Interviewer: The target is a DUF3848 domain-containing protein from Lachnospiraceae, possibly just one domain of it.

Target: MEEKNPMEEKIKELYESISFLGFNATYSRNNTYVENCRELVPKIQEFAQWFLTNITGLEEGIYQNLADILRDCETALREHDNVLMMDALEQGIAGYLEMFLSEEYFREKEKVYVGKAKEQES

Starting nanobody: DVQLVESGGGLVQAGGSLRVSCAASGRTSSINIMGWFRQAPGKEREFVAAITSLGDRTYYADSVKGRFTISRDSAKNTVYLQMNSLKPEDTAVYYCAAETRILGRSAIIGTKYNYWGQGTQVTVSS

Predicted starting complex, target first:
């Protein structure tokens, strides 16, 4: 219990929420992506602050790029720009979150898809 | 401020192997992803493979998984694409690309990268 990273579960939950919003935007025909993202904003800010405080020693551009992504999020909220927000989250924030997700996490997602395909071919 | 130069393209028989290389120069410390794309005549450019500088994570298009291997030599700022079991449908101009942003898995295959090389021709004869 003493070794549990309190951000680990929050990172996973945020990543999955971003993935769900991208999936929903692809399969629904409404232009509400920015509105649907509003509840994620505090979580994104919490992650970014944690990252900037705890992750040191990386090339300066990595930190600058995160700051630029956060600025894009603010702009997208203010201007109701769904495309800019989607780019900031799916191209940007997701990549930073993925730094803290294991390859086993992603392989488990792939195994579920392969298993489903085999069942359908029976 | 980043330049990419491909090499190693050529003509090879189906079933054969070929290795292409991409050397980066200039502001190479800013590169977070290097990858390969290809474009056959009359077709759209498509993603082939990518590797990250953090953690050496690799990504492949489904059409090349198991046949192609991407690798990196950080000391030389060079990325290699080893192409085995080549098929005529692998015939294309292969472009090296580099990206300075951190990108998520879904974006790596669909985003236009910051920097591009001139391309190297790979031709697979039947």
């Amino acid at each position: 219990m003493e070794e549990k990273n309190p951000m680990e579960e929050k990172i996973k939950e945020l990543y999955e929420s971003i993935s769900f919003l991208g999936f929903n935007a692809t399969y629904s025909r409404n232009n509400t992506y920015v509105e649907n993202c509003r509840e994620l904003v505090p979580k994104i800010q919490e992650f970014a602050q944690w990252f900037l405080t705890n992750i040191t020693g990386l090339e300066e551009g990595i930190y600058q790029n995160l700051a630029d992504i956060l600025r894009d999020c603010e702009t997208a909220l203010r201007e109701h720009d769904n495309v800019l927000m989607m780019d900031a989250l799916e191209q940007g924030i997701a990549g930073y979150l993925e730094m803290f997700l294991s390859e086993e996490y992603f392989r488990e997602k792939e195994k579920v898809y392969v298993g489903k395909a085999k069942e359908q071919e029976s | 401020d980043v330049q990419l130069v491909e090499s190693g393209g050529g003509l090879v028989q189906a079933g054969g192997s070929l290795r292409v290389s991409c050397a980066a120069s200039g502001r190479t410390s800013s590169i977070n992803i290097m990858g390969w794309f290809r474009q056959a005549p009359g077709k759209e450019r498509e993603f082939v493979a990518a590797i990250t500088s953090l953690g050496d994570r690799t990504y492949y298009a489904d059409s090349v998984k198991g046949r192609f291997t991407i690798s990196r030599d950080s000391a030389k700022n060079t990325v290699y694409l080893q192409m085995n079991s080549l098929k005529p449908e692998d015939t294309a101009v292969y472009y090296c690309a580099a990206e300075t942003r951190i990108l998520g898995r879904s974006a790596i295959i669909g985003t236009k990268y910051n920097y591009w090389g001139q391309g190297t021709q790979v031709t697979v004869s039947s």

Numbering runs sequentially along each chain, without an antibody scheme. How does this binder sit?

Designer: It has no reliable placement on the target. All structures and binding outcomes here are computed, with none measured.

Interviewer: The first step is S29Y+R57V, in the binder's CDR1 and CDR2, where neither old residue has a known partner. What happens?

Designer: Predicted affinity decreases. The variant also lacks a settled position, so contacts offer no explanation.

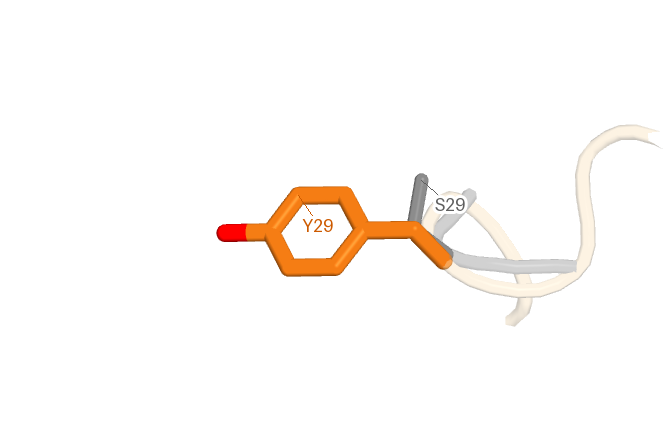
S29Y with the designs overlaid and no target residue near enough to draw; close-ups show old side chains gray, new ones orange and target residues blue. These views use one predicted model apiece and draw its polar contacts as dashes; the text goes by what most predictions agree on, which may be fewer bonds.

Interviewer: What about T52V in CDR2 with I102F+G104S in CDR3, again without established contacts?

Designer: The combination is predicted to be harmful. The binder remains unplaced, and no single edit can be blamed.

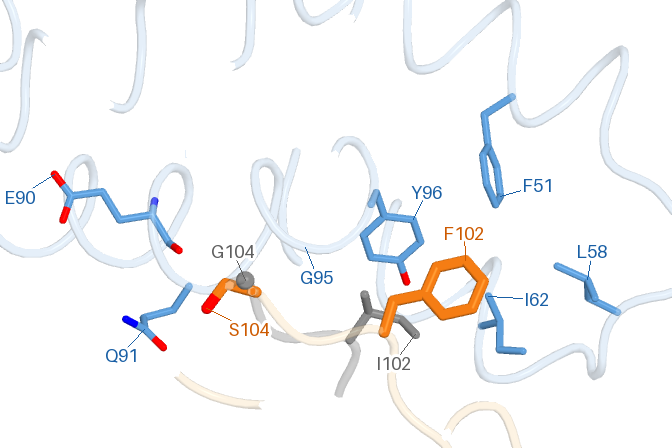
I102F+G104S with target residues including Ile62, Gln91 and Tyr96.

Interviewer: And R101K+I102G, at neighbouring CDR3 positions with no defined partners?

Designer: Predicted affinity decreases, so the starting design stays. Lysine keeps the charge and glycine removes a hydrophobic side chain, but there is no trustworthy pose to interpret.

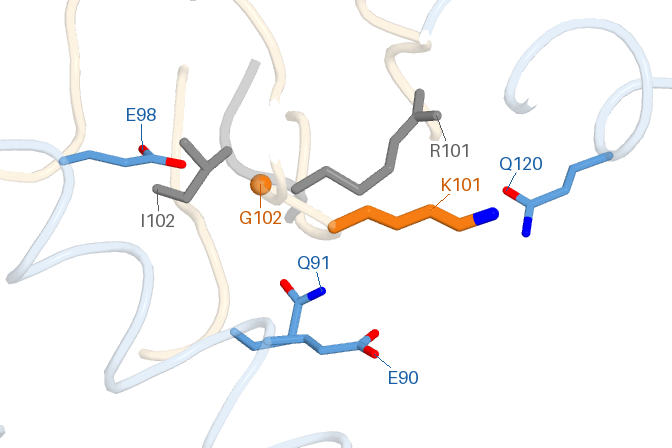
R101K+I102G, overlaid, near target Glu90, Gln91, Glu98 and Gln120.

Interviewer: Next is T52V+L54F+G104S. None of the old residues has a known contact.

Designer: Predicted affinity increases, making this the current lead, and a defined pose appears. Binder Phe54 rests against target Met99. Binder Ser104 hydrogen-bonds to the backbones of target Glu90 and Gln91 and packs against Gln91 and Ala94, while the new valine makes no consistent contact. T52V and G104S were also in the second step, which hints that the aromatic ring at 54 matters, though that step carried I102F too.

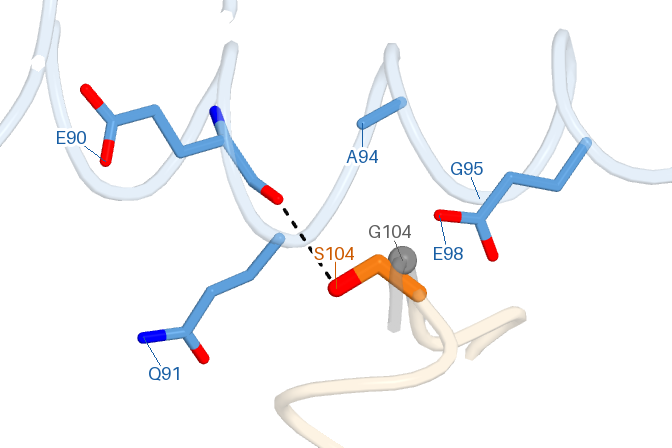
G104S beside target Glu90, Gln91, Ala94, Gly95 and Glu98.

Interviewer: Now N32L+R101Y+I102F. Binder Asn32, in CDR1, has no regular partner, Arg101 grazes target Asn65, and Ile102 lies against target Ile62, Gly95 and Tyr96.

Designer: Predicted affinity increases greatly, and this becomes the current lead. The pose shifts. Binder Leu32 packs against target Asn65. Binder Tyr101 hydrogen-bonds to that asparagine through its backbone, leans on target Ile69 and hydrogen-bonds to Asp72. Binder Phe102 covers target Asp87, Gln91 and Gly92.

Elsewhere, binder Phe54 gains target Phe51 and Phe100, and binder Arg57 bonds to the backbone of target Met99, although Ser104 gives up its backbone bonds and its contact with target Ala94. The rings probably fit the helical surface well, but the edits share the credit.

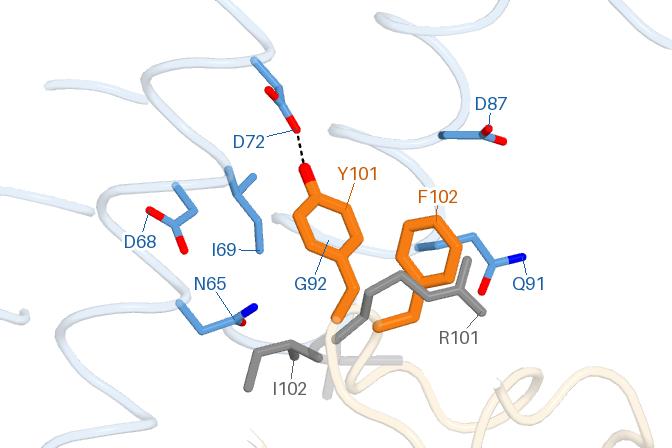
R101Y+I102F, overlaid, with target residues including Asn65, Ile69, Asp72, Asp87 and Gln91.

Interviewer: Take F54L+Y101Q+S104H. Binder Phe54 touches target Phe51, Leu58, Ile62, Met99 and Phe100; Tyr101 engages target Asn65, Ile69 and Asp72; Ser104 bonds to target Gln91.

Designer: This is predicted to be very harmful, and the pose becomes uncertain. Removing both rings plausibly weakens separate anchors, while histidine may be too bulky for the serine's place.

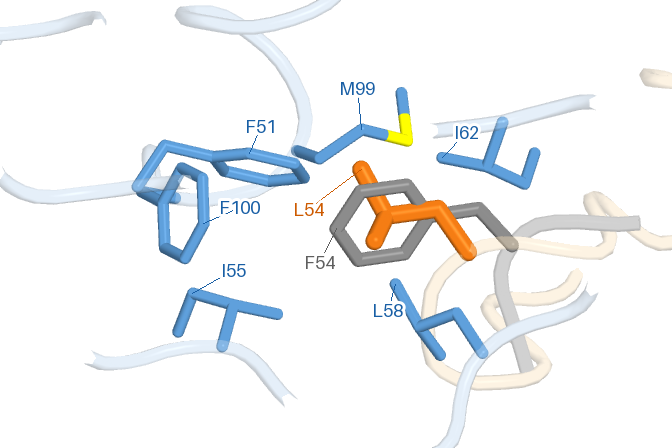
F54L among target Phe51, Ile55, Leu58, Ile62, Met99 and Phe100.

Interviewer: How about L32W+R57K+S106V? Binder Leu32 meets target Asn65, Arg57 packs against target Met99 and bonds to its backbone, and Ser106, in CDR3, bonds to target Gln91.

Designer: Predicted affinity decreases sharply, with no dependable placement left. Tryptophan may crowd the helix, lysine may not reproduce arginine's geometry, and valine has no hydroxyl to offer. Any of these could be responsible.

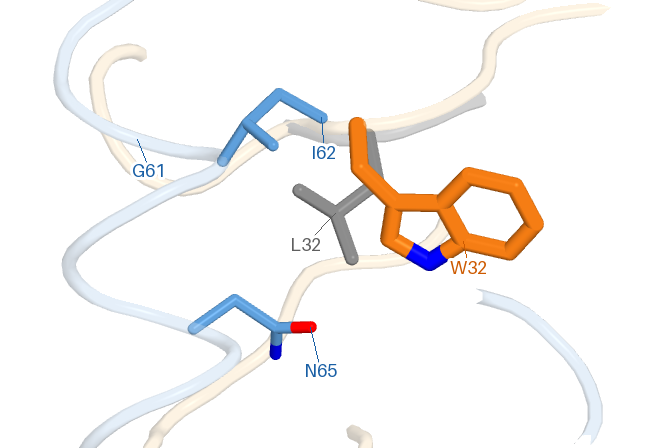
L32W, overlaid, beside target Gly61, Ile62 and Asn65.

Interviewer: Then E99D+N114D, both in CDR3. Neither binder Glu99 nor Asn114 touches the target consistently.

Designer: The pair is predicted to be helpful and joins the current lead. Neither aspartate makes a steady contact either, yet binder Ser53 now meets target Ile62, binder Phe54 reaches target Tyr96, and framework Lys76 packs against target Glu59. The effect may be indirect, perhaps through loop shape; the contacts don't show how it arises.

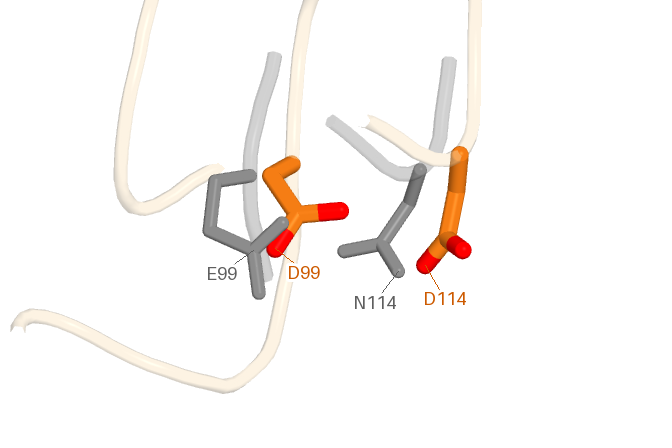
E99D+N114D, with no target residue near enough to draw.

Interviewer: What does F54L+Y59H do in CDR2? Binder Phe54 sits among target Phe51, Leu58, Ile62, Tyr96 and Met99, while binder Tyr59 only brushes Met99.

Designer: Predicted affinity decreases steeply. A pose survives, but binder Leu54 reaches only target Leu58 and Met99, and His59 has no lasting contact. Binder Ser53 and Lys76 lose their packing, which a new backbone bond from binder Ala107 to target Gln91 does not offset. Leucine probably underfills the hydrophobic patch, though the histidine may contribute.

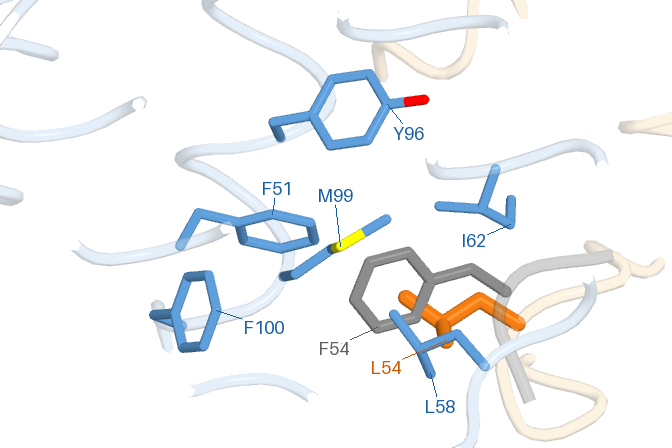
F54L with target Phe51, Leu58, Ile62, Tyr96, Met99 and Phe100.

Interviewer: Consider L32P+F54M+R105Y. Binder Leu32 touches target Asn65, and Phe54 occupies that patch. Arg105, in CDR3, bonds through its backbone to target Glu98, packs against Glu98 and Phe106, and forms a salt bridge with Glu103.

Designer: Together they are predicted to be highly harmful, and the placement is no longer credible. Tyrosine cannot form the salt bridge, methionine lacks a flat ring, and proline may distort CDR1.

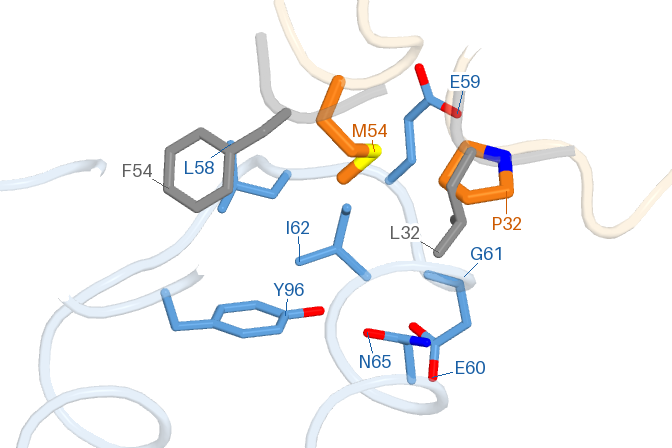
L32P+F54M, overlaid, near target residues including Leu58, Ile62, Asn65 and Tyr96.

Interviewer: And V52T+Y101R+R105L? Binder Val52 has no steady partner. Tyr101 now engages target Asp68 as well as Asn65, Ile69 and Asp72, and Arg105 pairs with target Glu103.

Designer: There is a large decrease in predicted affinity, and the pose dissolves. Arginine at 101 might seem suited to the target's aspartates, but it may not replace the ring's packing. Leucine at 105 also removes a charge, so the causes are mixed.

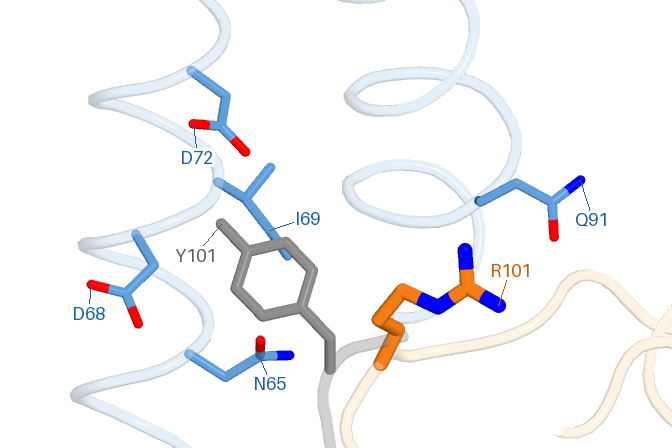
Y101R near target Asn65, Asp68, Ile69, Asp72 and Gln91.

Interviewer: Next comes F54G+R57K. Both old CDR2 residues touch target Met99, with binder Phe54 also covering the surrounding patch.

Designer: Predicted affinity decreases markedly, and no clear pose remains. Glycine leaves nothing to fill the patch, which seems the likelier cause, but lysine's effect isn't separated from it.

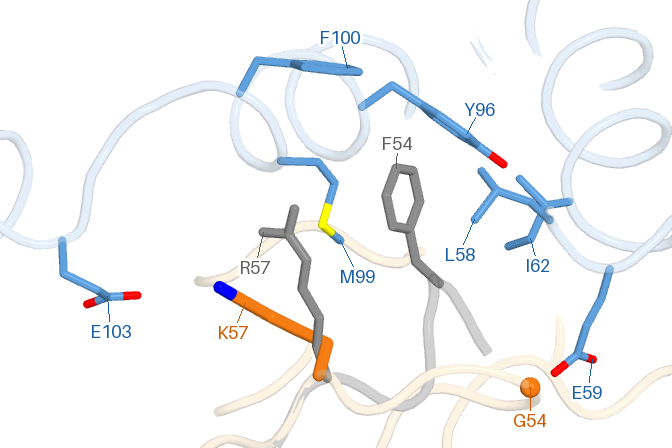
F54G+R57K, overlaid, with target residues including Leu58, Ile62, Tyr96 and Met99.

Interviewer: What of L32A+R105V? Binder Leu32 leans on target Asn65, and Arg105 spans target Glu98, Glu103 and Phe106.

Designer: These are predicted to be strongly harmful, leaving the binder without a firm position. Both side chains get shorter, and valine is uncharged, so lost reach and a lost salt bridge are reasonable explanations.

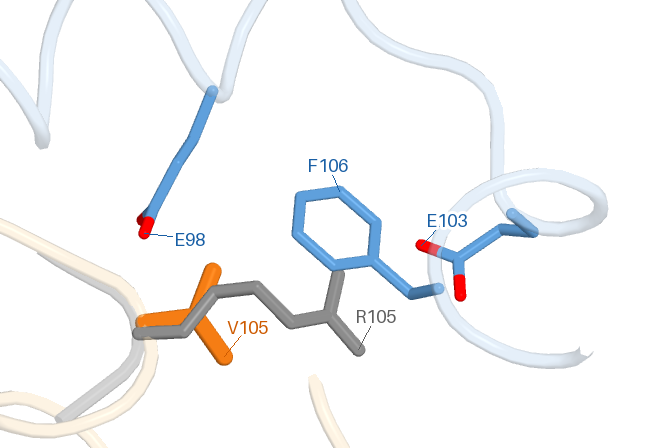
R105V, overlaid, beside target Glu98, Glu103 and Phe106.

Interviewer: Now R57I+Y101F. Binder Arg57 bonds to the backbone of target Met99, and Tyr101 bonds to target Asp72 and the backbone of Asp68.

Designer: Predicted affinity decreases a great deal, and the pose is unresolved. Phenylalanine keeps the ring but drops the hydroxyl, and isoleucine's side chain cannot donate a hydrogen bond. Hydrophobic bulk alone appears insufficient at one or both positions.

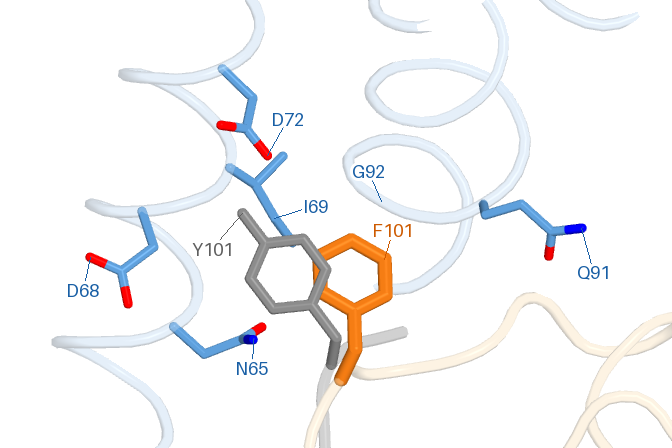
Y101F, overlaid, with target residues including Asn65, Asp68, Ile69 and Asp72.

Interviewer: How does F54R+R105Y fare? Binder Phe54 is in the hydrophobic patch, and Arg105 is beside the target's glutamates.

Designer: It is predicted to be severely harmful, with no convincing placement. A charge goes where the target is greasy and leaves where it is acidic, so both edits look mismatched.

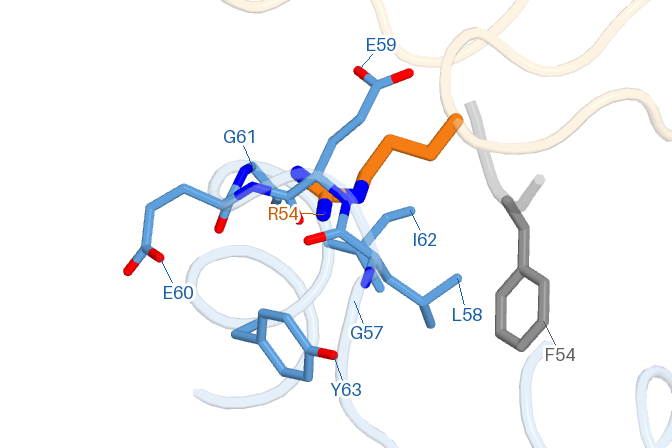
F54R, overlaid, near target residues including Leu58, Glu59, Ile62 and Tyr63.

Interviewer: And G55E+R57F, in CDR2? Binder Gly55 skims target Leu58, while Arg57 packs against target Met99 and bonds to its backbone.

Designer: Predicted affinity decreases substantially, although a pose persists. Binder Phe57 still touches target Met99 but without the hydrogen bond, and Glu55 finds no stable partner. Binder Phe54 loses target Tyr96, and Lys76 loses its packing on target Glu59. Binder Asp56 is no longer close to that like-charged glutamate, but any relief is evidently outweighed. The missing bond may matter, as may replacing a flexible glycine with an acid.

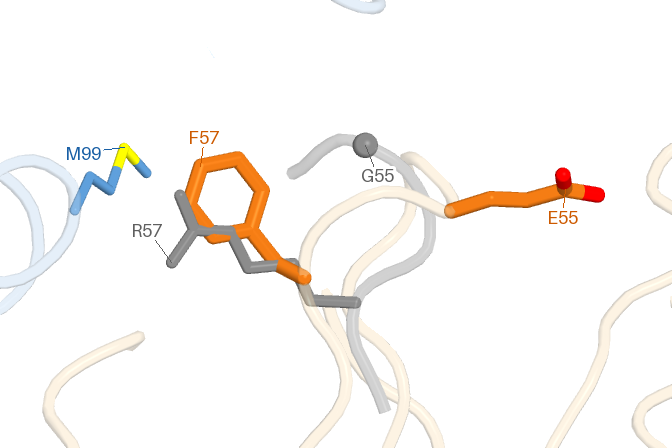
G55E+R57F with target Met99.

Interviewer: Which design comes out best overall?

Designer: The one from the E99D+N114D step, carrying N32L+T52V+L54F+E99D+R101Y+I102F+G104S+N114D. Its modelled interface is confident, and its predicted affinity is far above the start's.

Final sequence: DVQLVESGGGLVQAGGSLRVSCAASGRTSSILIMGWFRQAPGKEREFVAAIVSFGDRTYYADSVKGRFTISRDSAKNTVYLQMNSLKPEDTAVYYCAADTYFLSRSAIIGTKYDYWGQGTQVTVSS

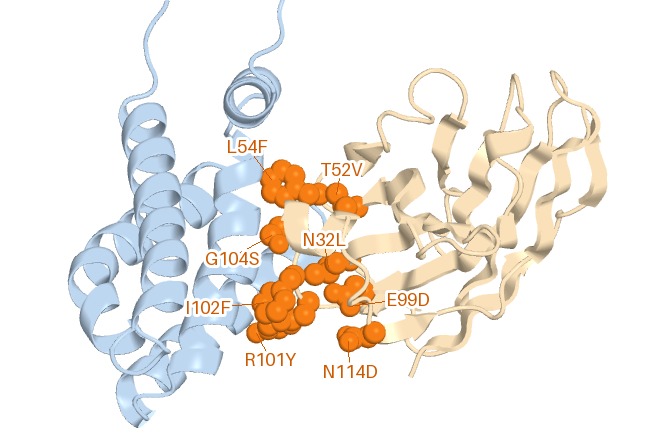
The final complex, with the target pale blue, the binder pale orange and side chains differing from the start as orange spheres.

Interviewer: What does this target want from a binder?

Designer: The predictions favor aromatic anchors bordered by polar contacts. Binder position 54 suits phenylalanine, filling the patch of target Phe51, Leu58, Ile62, Tyr96 and Met99. Position 101 suits tyrosine, whose ring and hydroxyl can serve target Ile69 and Asp72. Binder Phe102 covers target Gln91 and Gly92, with binder Leu103 against target Tyr96 and Leu32 against target Asn65.

Around these, they favor arginine at binder 57 for the target's Met99 backbone, arginine at 105 for target Glu103, and serines at 104 and 106 for target Gln91. Framework Arg72 and Lys76 form salt bridges with target Glu59.

The changes to avoid are shrinking or charging position 54, removing the charge at 105, and giving up side-chain hydrogen bonds at 57 or 101. Since every step combines edits, these preferences for individual positions remain inferences.